# An antibody Fv against the DNA-binding domain of an iron-dependent repressor

The binder covered a mostly helical surface on the N-terminal DNA-binding domain of an iron-dependent repressor from Bacillota, including an acidic stretch near the start of the chain and a neighbouring helix.

Target: MNIHESAEDYLEKILMLQEQKGSVRSIDIAVAMGFSKPSVSVAMKNLRENGYISMDPDGFIKLEQPGMEIAQRIYGRHRKLTAFLWR

Starting Fv: VH: EVQLVESGGGLVQPGGSLRLSCVASGLTVGDYRMSWVRQAPGKGLEWVSAIRRGDDRTYYSDSVKGRFTISRDSSMNTLYLQMDSLRVEDTAVYFCARETSYISSESGLELYAIDYWGQGTLVTVSS VL: QSVVTQPPSVSAAPGQKVTISCSGGSFNPNTISFSWYQQLPGTAPKLLIYDNSKRASGIPDRFSGSKSGTSATLDITGLQTGDEADYYCGTSDFFRSDTVFGGGTKLTVL

The predicted pose of the binder on its target:
């Protein structure tokens, strides 16, 4: 089981999955992170209520500007490190 | 039995550098979120820095960001704090800390608490 | 910077009960949990309570914690002279990477 600590992990994963698949639902996040559906549901609710994401009627997740800024900062750092190691 | 033993403290002039070490036994430092917490003489606890398990993502308080660097060496089972550009206000006992995660019974969210503390090492920054 | 507030001191007689408060009024009540740490004179802190009310291993049940919104309390019953210490609340929050400690409360057993 992966232990992940923060809203940052969820926001980063949403961005990564968006780039890979074009669209993201809560189930995609649960599968990718190895978390239970209830845990992901609680996290998504809190991210939505605090303005980091939104969800359309079909359950597809969109990063709002505050969520995108965090996700891009972290994902950009991850991409730089990965590119360095792959010289 | 879990133990965290800090070393590397001492007297240093403002602008100087110091590296703190925290040698762990009874745990593997790479398996846990690890942190540094400091306490100025006669004052309260102040969180300084943390390193998360897995990808070693690092976090810093605004008071030390850009001057301090947290790291770990899994082969030596040791956590480090590199302190550069030291200031008089950095004078404190520095504690090494292990954090453990839990699923909060109220919120259902994964959160952390510090479940082990070292005994601390004193850093004095003085002319 | 978020502030967590504790009274600077409390006191009570041996055998009595004391309550130590902790307020994080700027935090989101739905994403925060509190922990409590005891620091005996000249020693490192020790975890007493995590997740608002759960006792750490080996902590007797005369120590108990609770949370209401963004406020937390630590109750110590059956006070002993060995309970004289500084007590800190600390926060863990889903949206934060740091622990924000209260300023600490000095407990005197008279």
């Amino acid at each position: 089981m992966n232990i992940h600590e923060s809203a940052e992990d969820y926001l980063e994963k949403i961005l990564m999955l968006q780039e890979q698949k074009g669209s993201v639902r809560s189930i995609d996040i649960a599968v990718a992170m190895g978390f239970s559906k209830p845990s992901v549901s609680v996290a998504m609710k809190n991210l939505r209520e605090n303005g980091y994401i939104s969800m359309d009627p079909d359950g597809f997740i969109k990063l709002e500007q505050p969520g995108m800024e965090i996700a891009q900062r972290i994902y950009g750092r991850h991409r730089k490190l990965t590119a360095f190691l792959w010289r | 039995e879990v133990q965290l033993v800090e070393s590397g403290g001492g007297l240093v002039q403002p602008g100087g550098s110091l590296r703190l070490s925290c040698v762990a036994s009874g745990l593997t430092v790479g398996d846990y979120r690890m942190s540094w917490v400091r306490q100025a003489p006669g004052k309260g606890l102040e969180w300084v820095s943390a390193i998360r398990r897995g990808d070693d993502r690092t976090y810093y308080s605004d008071s030390v960001k850009g001057r301090f660097t947290i790291s770990r060496d899994s082969s030596m089972n040791t956590l480090y704090l590199q302190m550069d550009s030291l200031r008089v206000e950095d004078t404190a006992v520095y504690f090494c800390a292990r954090e453990t995660s839990y699923i909060s019974s109220e919120s259902g969210l994964e959160l952390y608490a510090i479940d082990y503390w070292g005994q601390g090492t004193l850093v004095t920054v003085s002319s | 910077q978020s502030v967590v507030t504790q009274p600077p001191s409390v006191s009570a007689a041996p055998g009595q009960k004391v309550t130590i408060s902790c307020s994080g009024g700027s935090f989101n009540p739905n994403t925060i949990s509190f922990s409590w740490y005891q620091q005996l004179p000249g020693t490192a802190p020790k975890l007493l309570i995590y997740d608002n009310s759960k006792r750490a291993s080996g902590i007797p049940d005369r120590f108990s914690g609770s949370k209401s919104g963004t406020s937390a309390t630590l109750d110590i019953t059956g006070l002993q002279t060995g309970d004289e210490a500084d007590y800190y609340c600390g926060t863990s929050d889903f949206f934060r990477s740091d622990t924000v400690f209260g300023g600490g409360t000095k407990l005197t057993v008279l």

All structures were modelled, and every statement about binding came from a prediction of interface quality, with nothing measured. Binder residues carry H: or L: and are numbered sequentially along each chain, while target residues have no prefix. Each step was compared with the parent, the best design up to that point.

## The CDR3 loops

In step 1, L:R96Q seemed, by prediction, to leave complex formation unaffected. The arginine in CDR-L3 had no stable contact, and the glutamine only grazed N2 and H4, suggesting that this position contributed little. The starting design remained the parent.

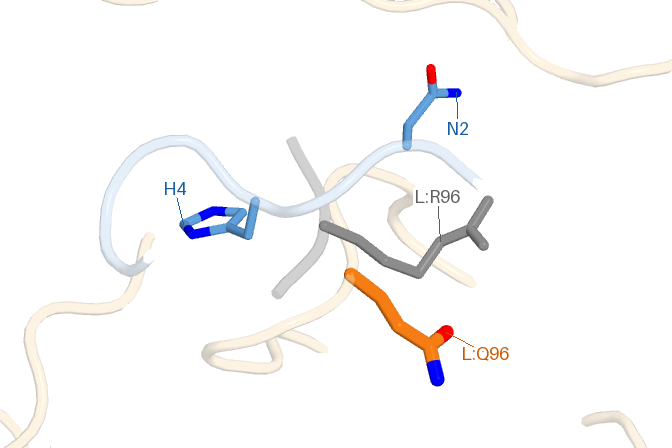
L:R96Q beside N2 and H4, with the old side chain gray, the new one orange and target residues blue, as in all close-ups. Only one of the repeated predictions is pictured each time, with dashes for its possible hydrogen bonds; the discussion ignores those that don't recur across predictions.

Step 2, H:S107D in CDR-H3, was a probable wash and was not kept. The serine had brushed V42, whereas the aspartate formed a hydrogen bond from its backbone to that of A43. Elsewhere, H:R52 gained a salt bridge to E5, but H:R57 lost one to E12 and H:L109 left V42 and A43. Gains and losses may have cancelled.

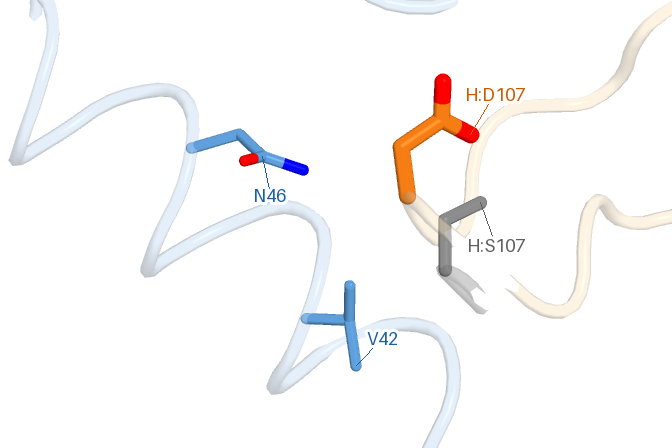
H:S107D with V42 and N46, the old binder overlaid on the new pose.

The predicted effect of H:G108L on binding, in step 3, was an improvement. Glycine had scarcely reached S39 and V42. Leucine lay against P38, S39 and V42, with a backbone hydrogen bond to S39. Covering the nonpolar proline and valine plausibly outweighed the loss of H:R33 packing against E5. This became the parent.

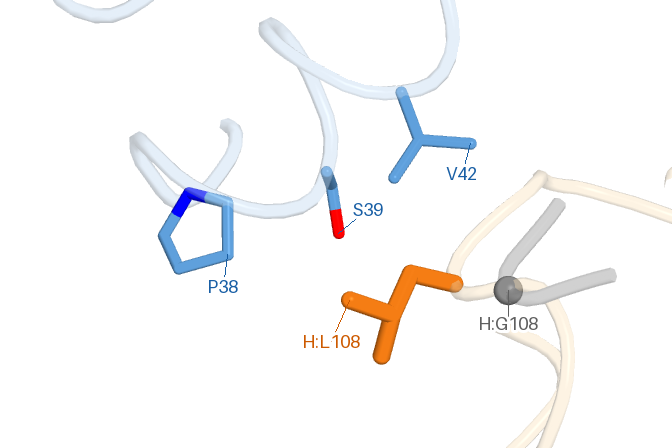
H:G108L with P38, S39 and V42.

## CDR-H2 and the acidic helix

For step 4, H:R52G/H:R57Y/L:T31V/L:S97D, the predicted outcome was a large loss of affinity, with no reliable pose, and the parent stood. H:R52 had formed a salt bridge to D9, and H:R57 to E8, D9 and E12. L:T31 had rested against N46, while L:S97 had no lasting contact. Removing positive charge opposite an acidic helix was a likely cause, although no substitution was isolated.

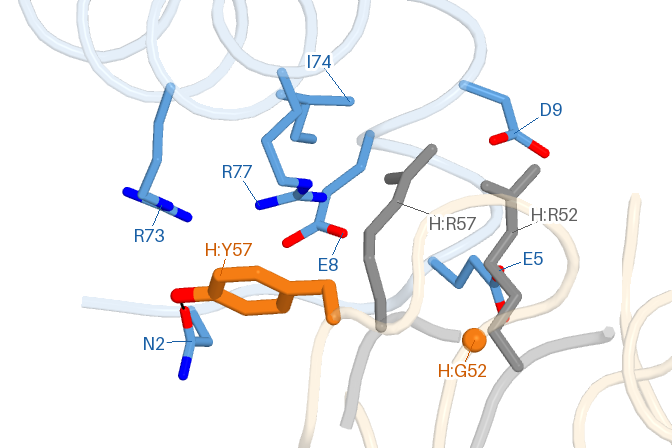
H:R57Y/H:R52G with N2, E5, E8, D9, R73, I74 and R77.

In step 5, H:D55G/L:D93A seemed to strongly disfavor the modelled complex, which could no longer be placed with confidence. Neither aspartate had touched the target consistently, so the contacts did not explain the result. The pair was dropped.

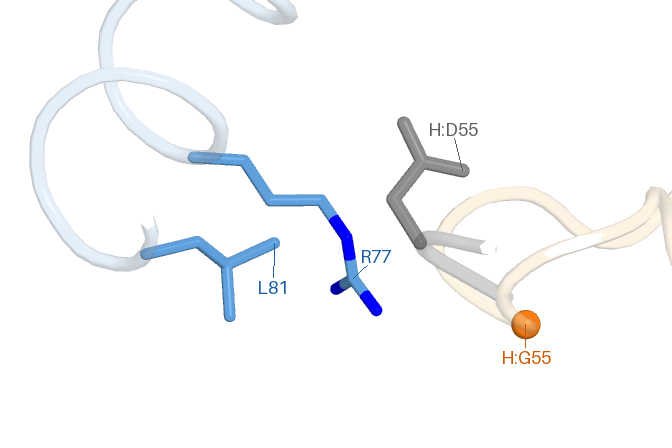
H:D55G with R77 and L81, the variant overlaid on the parent's pose.

Step 6, H:R53K/H:D56S/H:E110Q/L:R96Q, was a probable improvement. H:R53 had lacked a stable contact, but the lysine formed salt bridges with E5 and D9 and a backbone hydrogen bond to E5. In CDR-H3, H:E110 had placed a negative charge near D9, whereas the neutral glutamine leaned on F35 and hydrogen-bonded through its backbone to S6. H:S56 only skimmed R77, as the aspartate had, along with I74, and L:Q96 grazed H4. H:R52 also took over the E12 salt bridge from H:R57.

Better charge matching was a reasonable explanation, though no single substitution could be credited. All four entered the parent, including L:R96Q, which had been neutral alone.

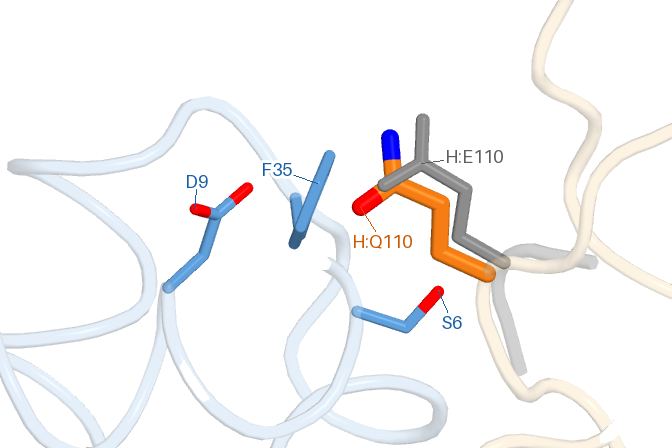
H:E110Q with S6, D9 and F35.

## CDR-L3 and the surface around A7

The computed effect of L:D93L on binding, in step 7, was a large reduction, leaving no dependable pose. The aspartate had only brushed H4, too little to account for this. Since alanine here had also accompanied a large loss, the aspartate may have supported the loop presenting L:F94 and L:F95. It was retained.

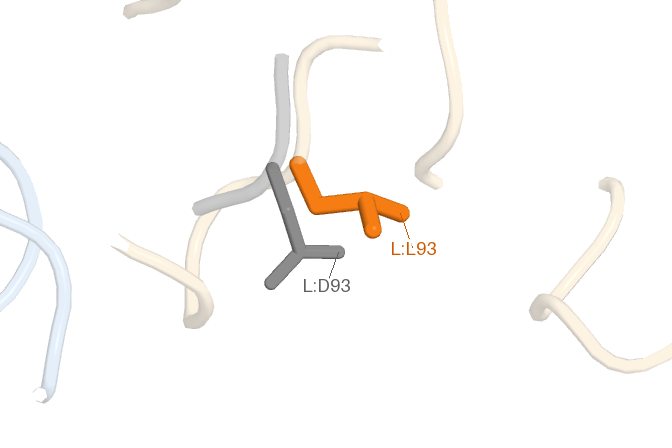
L:D93L, with no target residue near enough to be drawn.

For step 8, L:F94V, the prediction was a large loss of affinity and an uncertain pose. The phenylalanine had nestled among S6, A7, Y10, A43 and L47, with a hydrogen bond between its backbone and that of A7. Valine was probably too small to fill this largely nonpolar site between two helices. The parent was unchanged.

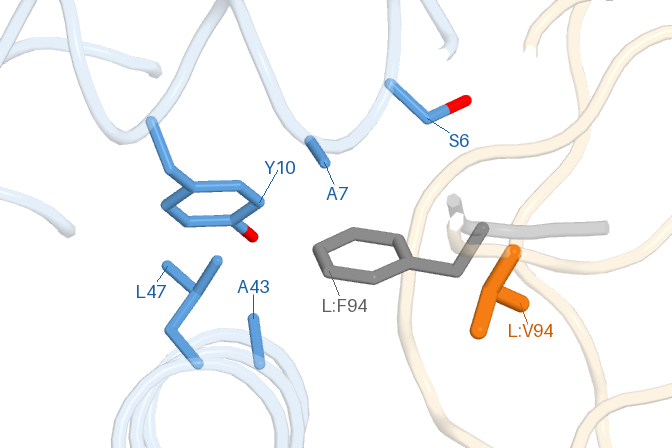
L:F94V with S6, A7, Y10, A43 and L47, the variant overlaid on the parent's pose.

## The heavy chain and the target's N-terminal segment

In step 9, H:R33K/H:R57P/H:L111T/L:Q96G seemed to strongly disfavor complex formation, as prediction found no trustworthy pose. H:R33 in CDR-H1 had lain against H4 and paired with E5. H:R57 had paired with E8, touched I74 and hydrogen-bonded to the M1 backbone, despite sitting near the positive R73. The other two residues were marginal contacts. Proline would remove the charge of H:R57 and constrain its loop, but the cause remained unresolved. The set was discarded.

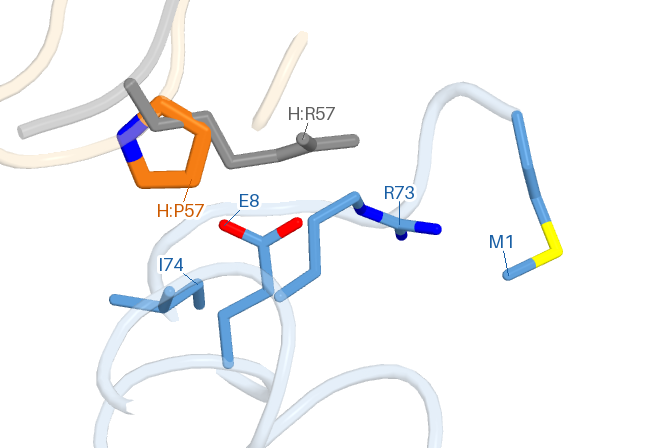
H:R57P with M1, E8, R73 and I74, the variant overlaid on the parent's pose.

Step 10, H:Y59D/H:S101P, was a probable large improvement. The CDR-H2 tyrosine had lain across E5 and E8 and hydrogen-bonded to E8, while the shorter aspartate touched N2 instead. Neither serine nor proline at H:101, in CDR-H3, made a stable contact. H:D55 gained a backbone hydrogen bond to R77, and H:R57 gained a hydrogen bond to the I3 backbone while leaving I74.

Removing the ring may have let CDR-H2 settle differently, or proline may have stiffened CDR-H3. The two were not separated, and both passed into the parent.

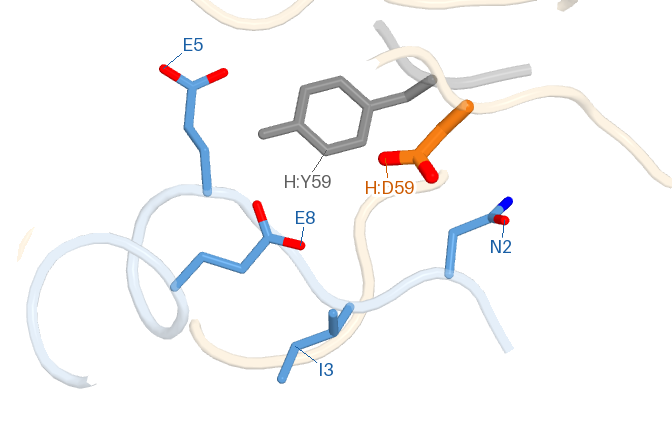
H:Y59D with N2, I3, E5 and E8.

The predicted effect of H:L111I on binding, in step 11, was a large reduction. Leucine had only grazed S6, and isoleucine made no steady contact. However, H:R33 left H4, and the hydrogen bonds from H:D55 to R77 and H:R57 to I3 disappeared. Branching next to the backbone, also present in the threonine of step 9, may have disturbed CDR-H3 and its neighbours. Leucine stayed.

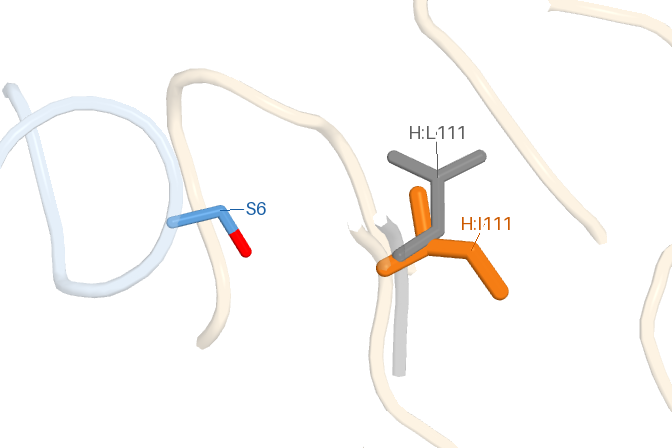
H:L111I with S6.

For step 12, H:D55S/H:D59Y/H:L108G/L:I32V, the predicted outcome was a large loss of affinity. H:S55 lost the hydrogen bond to R77, and H:Y59 exchanged N2 for its former contacts with E5 and E8. H:G108 kept the backbone bond to S39 but lost the packing around it. L:32 stayed out of contact, and H:R52 lost its salt bridge to E8. Any of these losses could have contributed, and nothing was carried forward.

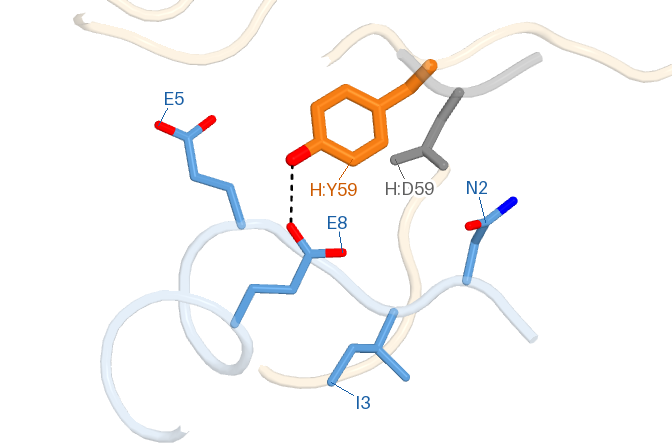
H:D59Y with N2, I3, E5 and E8.

## The helix bearing V42 and A43

In step 13, H:L109I/L:T31D/L:D93V/L:F94L seemed to strongly disfavor the computed complex, leaving its pose undetermined. H:L109 had covered V42 and A43, and L:F94 had filled its site beside Y10, while L:T31 and L:D93 barely reached the target. The result fitted the earlier sensitivity of L:93 and L:94 without showing which substitution mattered. The parent stood.

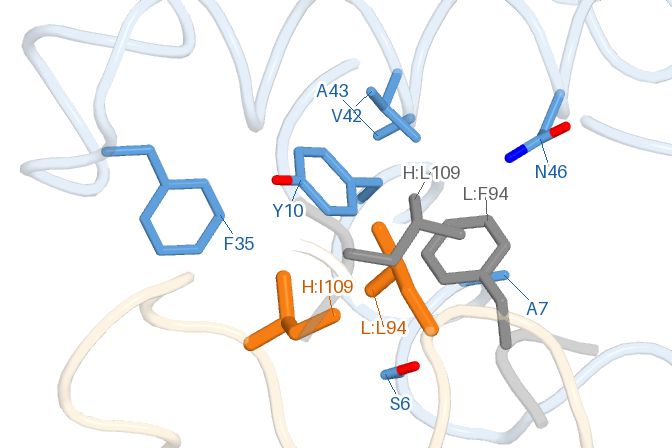
L:F94L/H:L109I with S6, A7, Y10, F35, V42, A43 and N46.

Step 14, H:S56N/H:L109Q/L:F94K/L:F95H, was a probable severe impairment, without a credible pose, and was dropped. H:S56 had merely skimmed R77. The other substitutions put polar or charged groups in place of nonpolar contacts, including L:F95 against A7, N46, L47, N50 and Y52. Such groups are costly to bury, which may have explained their joint effect.

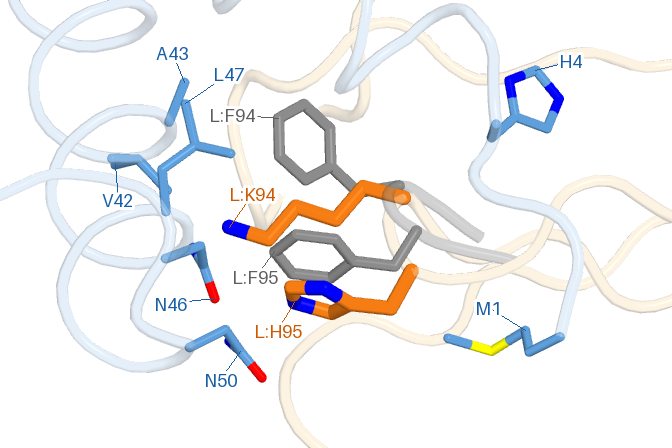
L:F94K/L:F95H with M1, H4, V42, A43, N46, L47 and N50, the variant overlaid on the parent's pose.

The modelled effect of H:L108G on binding, in step 15, was a large reduction. Packing against P38, S39 and V42 vanished, and the pose shifted so that the glycine backbone hydrogen-bonded to Y10. H:R33 lost its packing against H4 and E5, and H:R57 approached the like-charged R77. New bonds from H:R52 to E5 and H:D55 to H78 evidently did not compensate. With step 3, this suggested that the leucine helped anchor the binder, and it was retained.

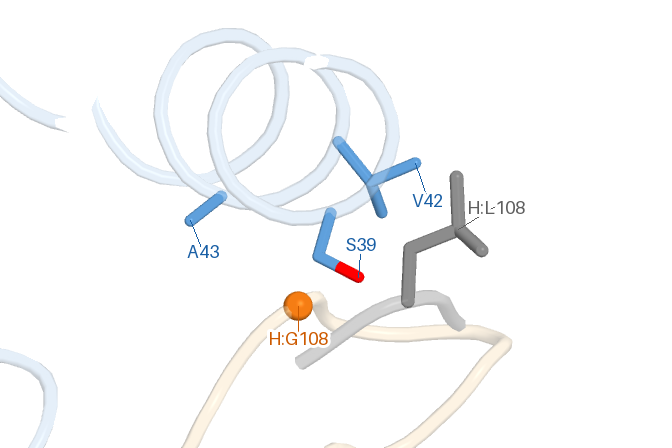
H:L108G with S39, V42 and A43, the old binder overlaid on the new pose.

For step 16, H:D59Y/H:L108G/H:L109D/H:Y112F, the prediction was a large loss of affinity with no reliable pose. The substitutions removed the aspartate beside N2, both leucines covering V42, and the hydroxyl of H:Y112, a residue that had lain along H4, E5 and S6 and hydrogen-bonded to E5. H:L108G had been damaging alone, so the other three could not be judged. The set was not kept.

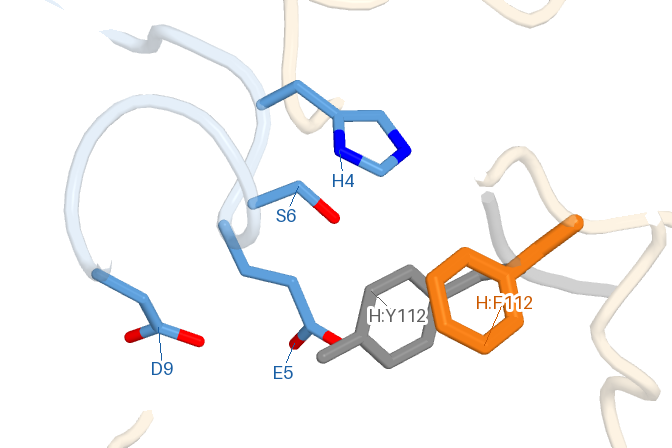
H:Y112F with H4, E5, S6 and D9.

## The whole interface

The best design came from step 10 and carried H:R53K/H:D56S/H:Y59D/H:S101P/H:G108L/H:E110Q/L:R96Q. Its interface was confidently modelled, and it was predicted to bind far better than the starting Fv.

Final Fv: VH: EVQLVESGGGLVQPGGSLRLSCVASGLTVGDYRMSWVRQAPGKGLEWVSAIRKGDSRTDYSDSVKGRFTISRDSSMNTLYLQMDSLRVEDTAVYFCARETPYISSESLLQLYAIDYWGQGTLVTVSS VL: QSVVTQPPSVSAAPGQKVTISCSGGSFNPNTISFSWYQQLPGTAPKLLIYDNSKRASGIPDRFSGSKSGTSATLDITGLQTGDEADYYCGTSDFFQSDTVFGGGTKLTVL

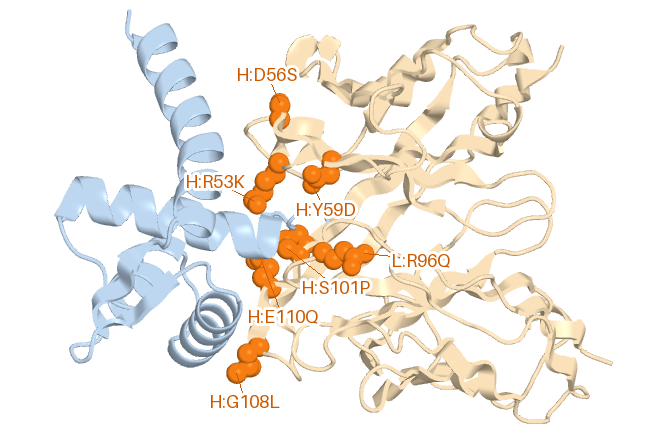
The final complex, with the target pale blue, the binder pale orange and side chains that differ from the start shown as orange spheres.

The predictions favored nonpolar side chains of the right size against the target's hydrophobic surfaces. The clearest cases were leucine at H:108 over P38 and V42, and phenylalanine at L:94 among A7, Y10, A43 and L47. H:L109, L:F95 and H:Y112 extended the packing, though none was varied alone.

Opposite E5, E8, D9 and E12, the favored design placed positive charges at H:33, H:52, H:53 and H:57, with neutral glutamine at H:110. Aspartate at H:59 and proline at H:101 were favored as a pair.

The predictions argued against shrinking H:L108 or L:F94 and, less directly, against stripping the positive charges or making the nonpolar contacts polar. They also favored keeping L:D93 and H:L111, which hardly touched the target yet may have held the contacting loops in shape.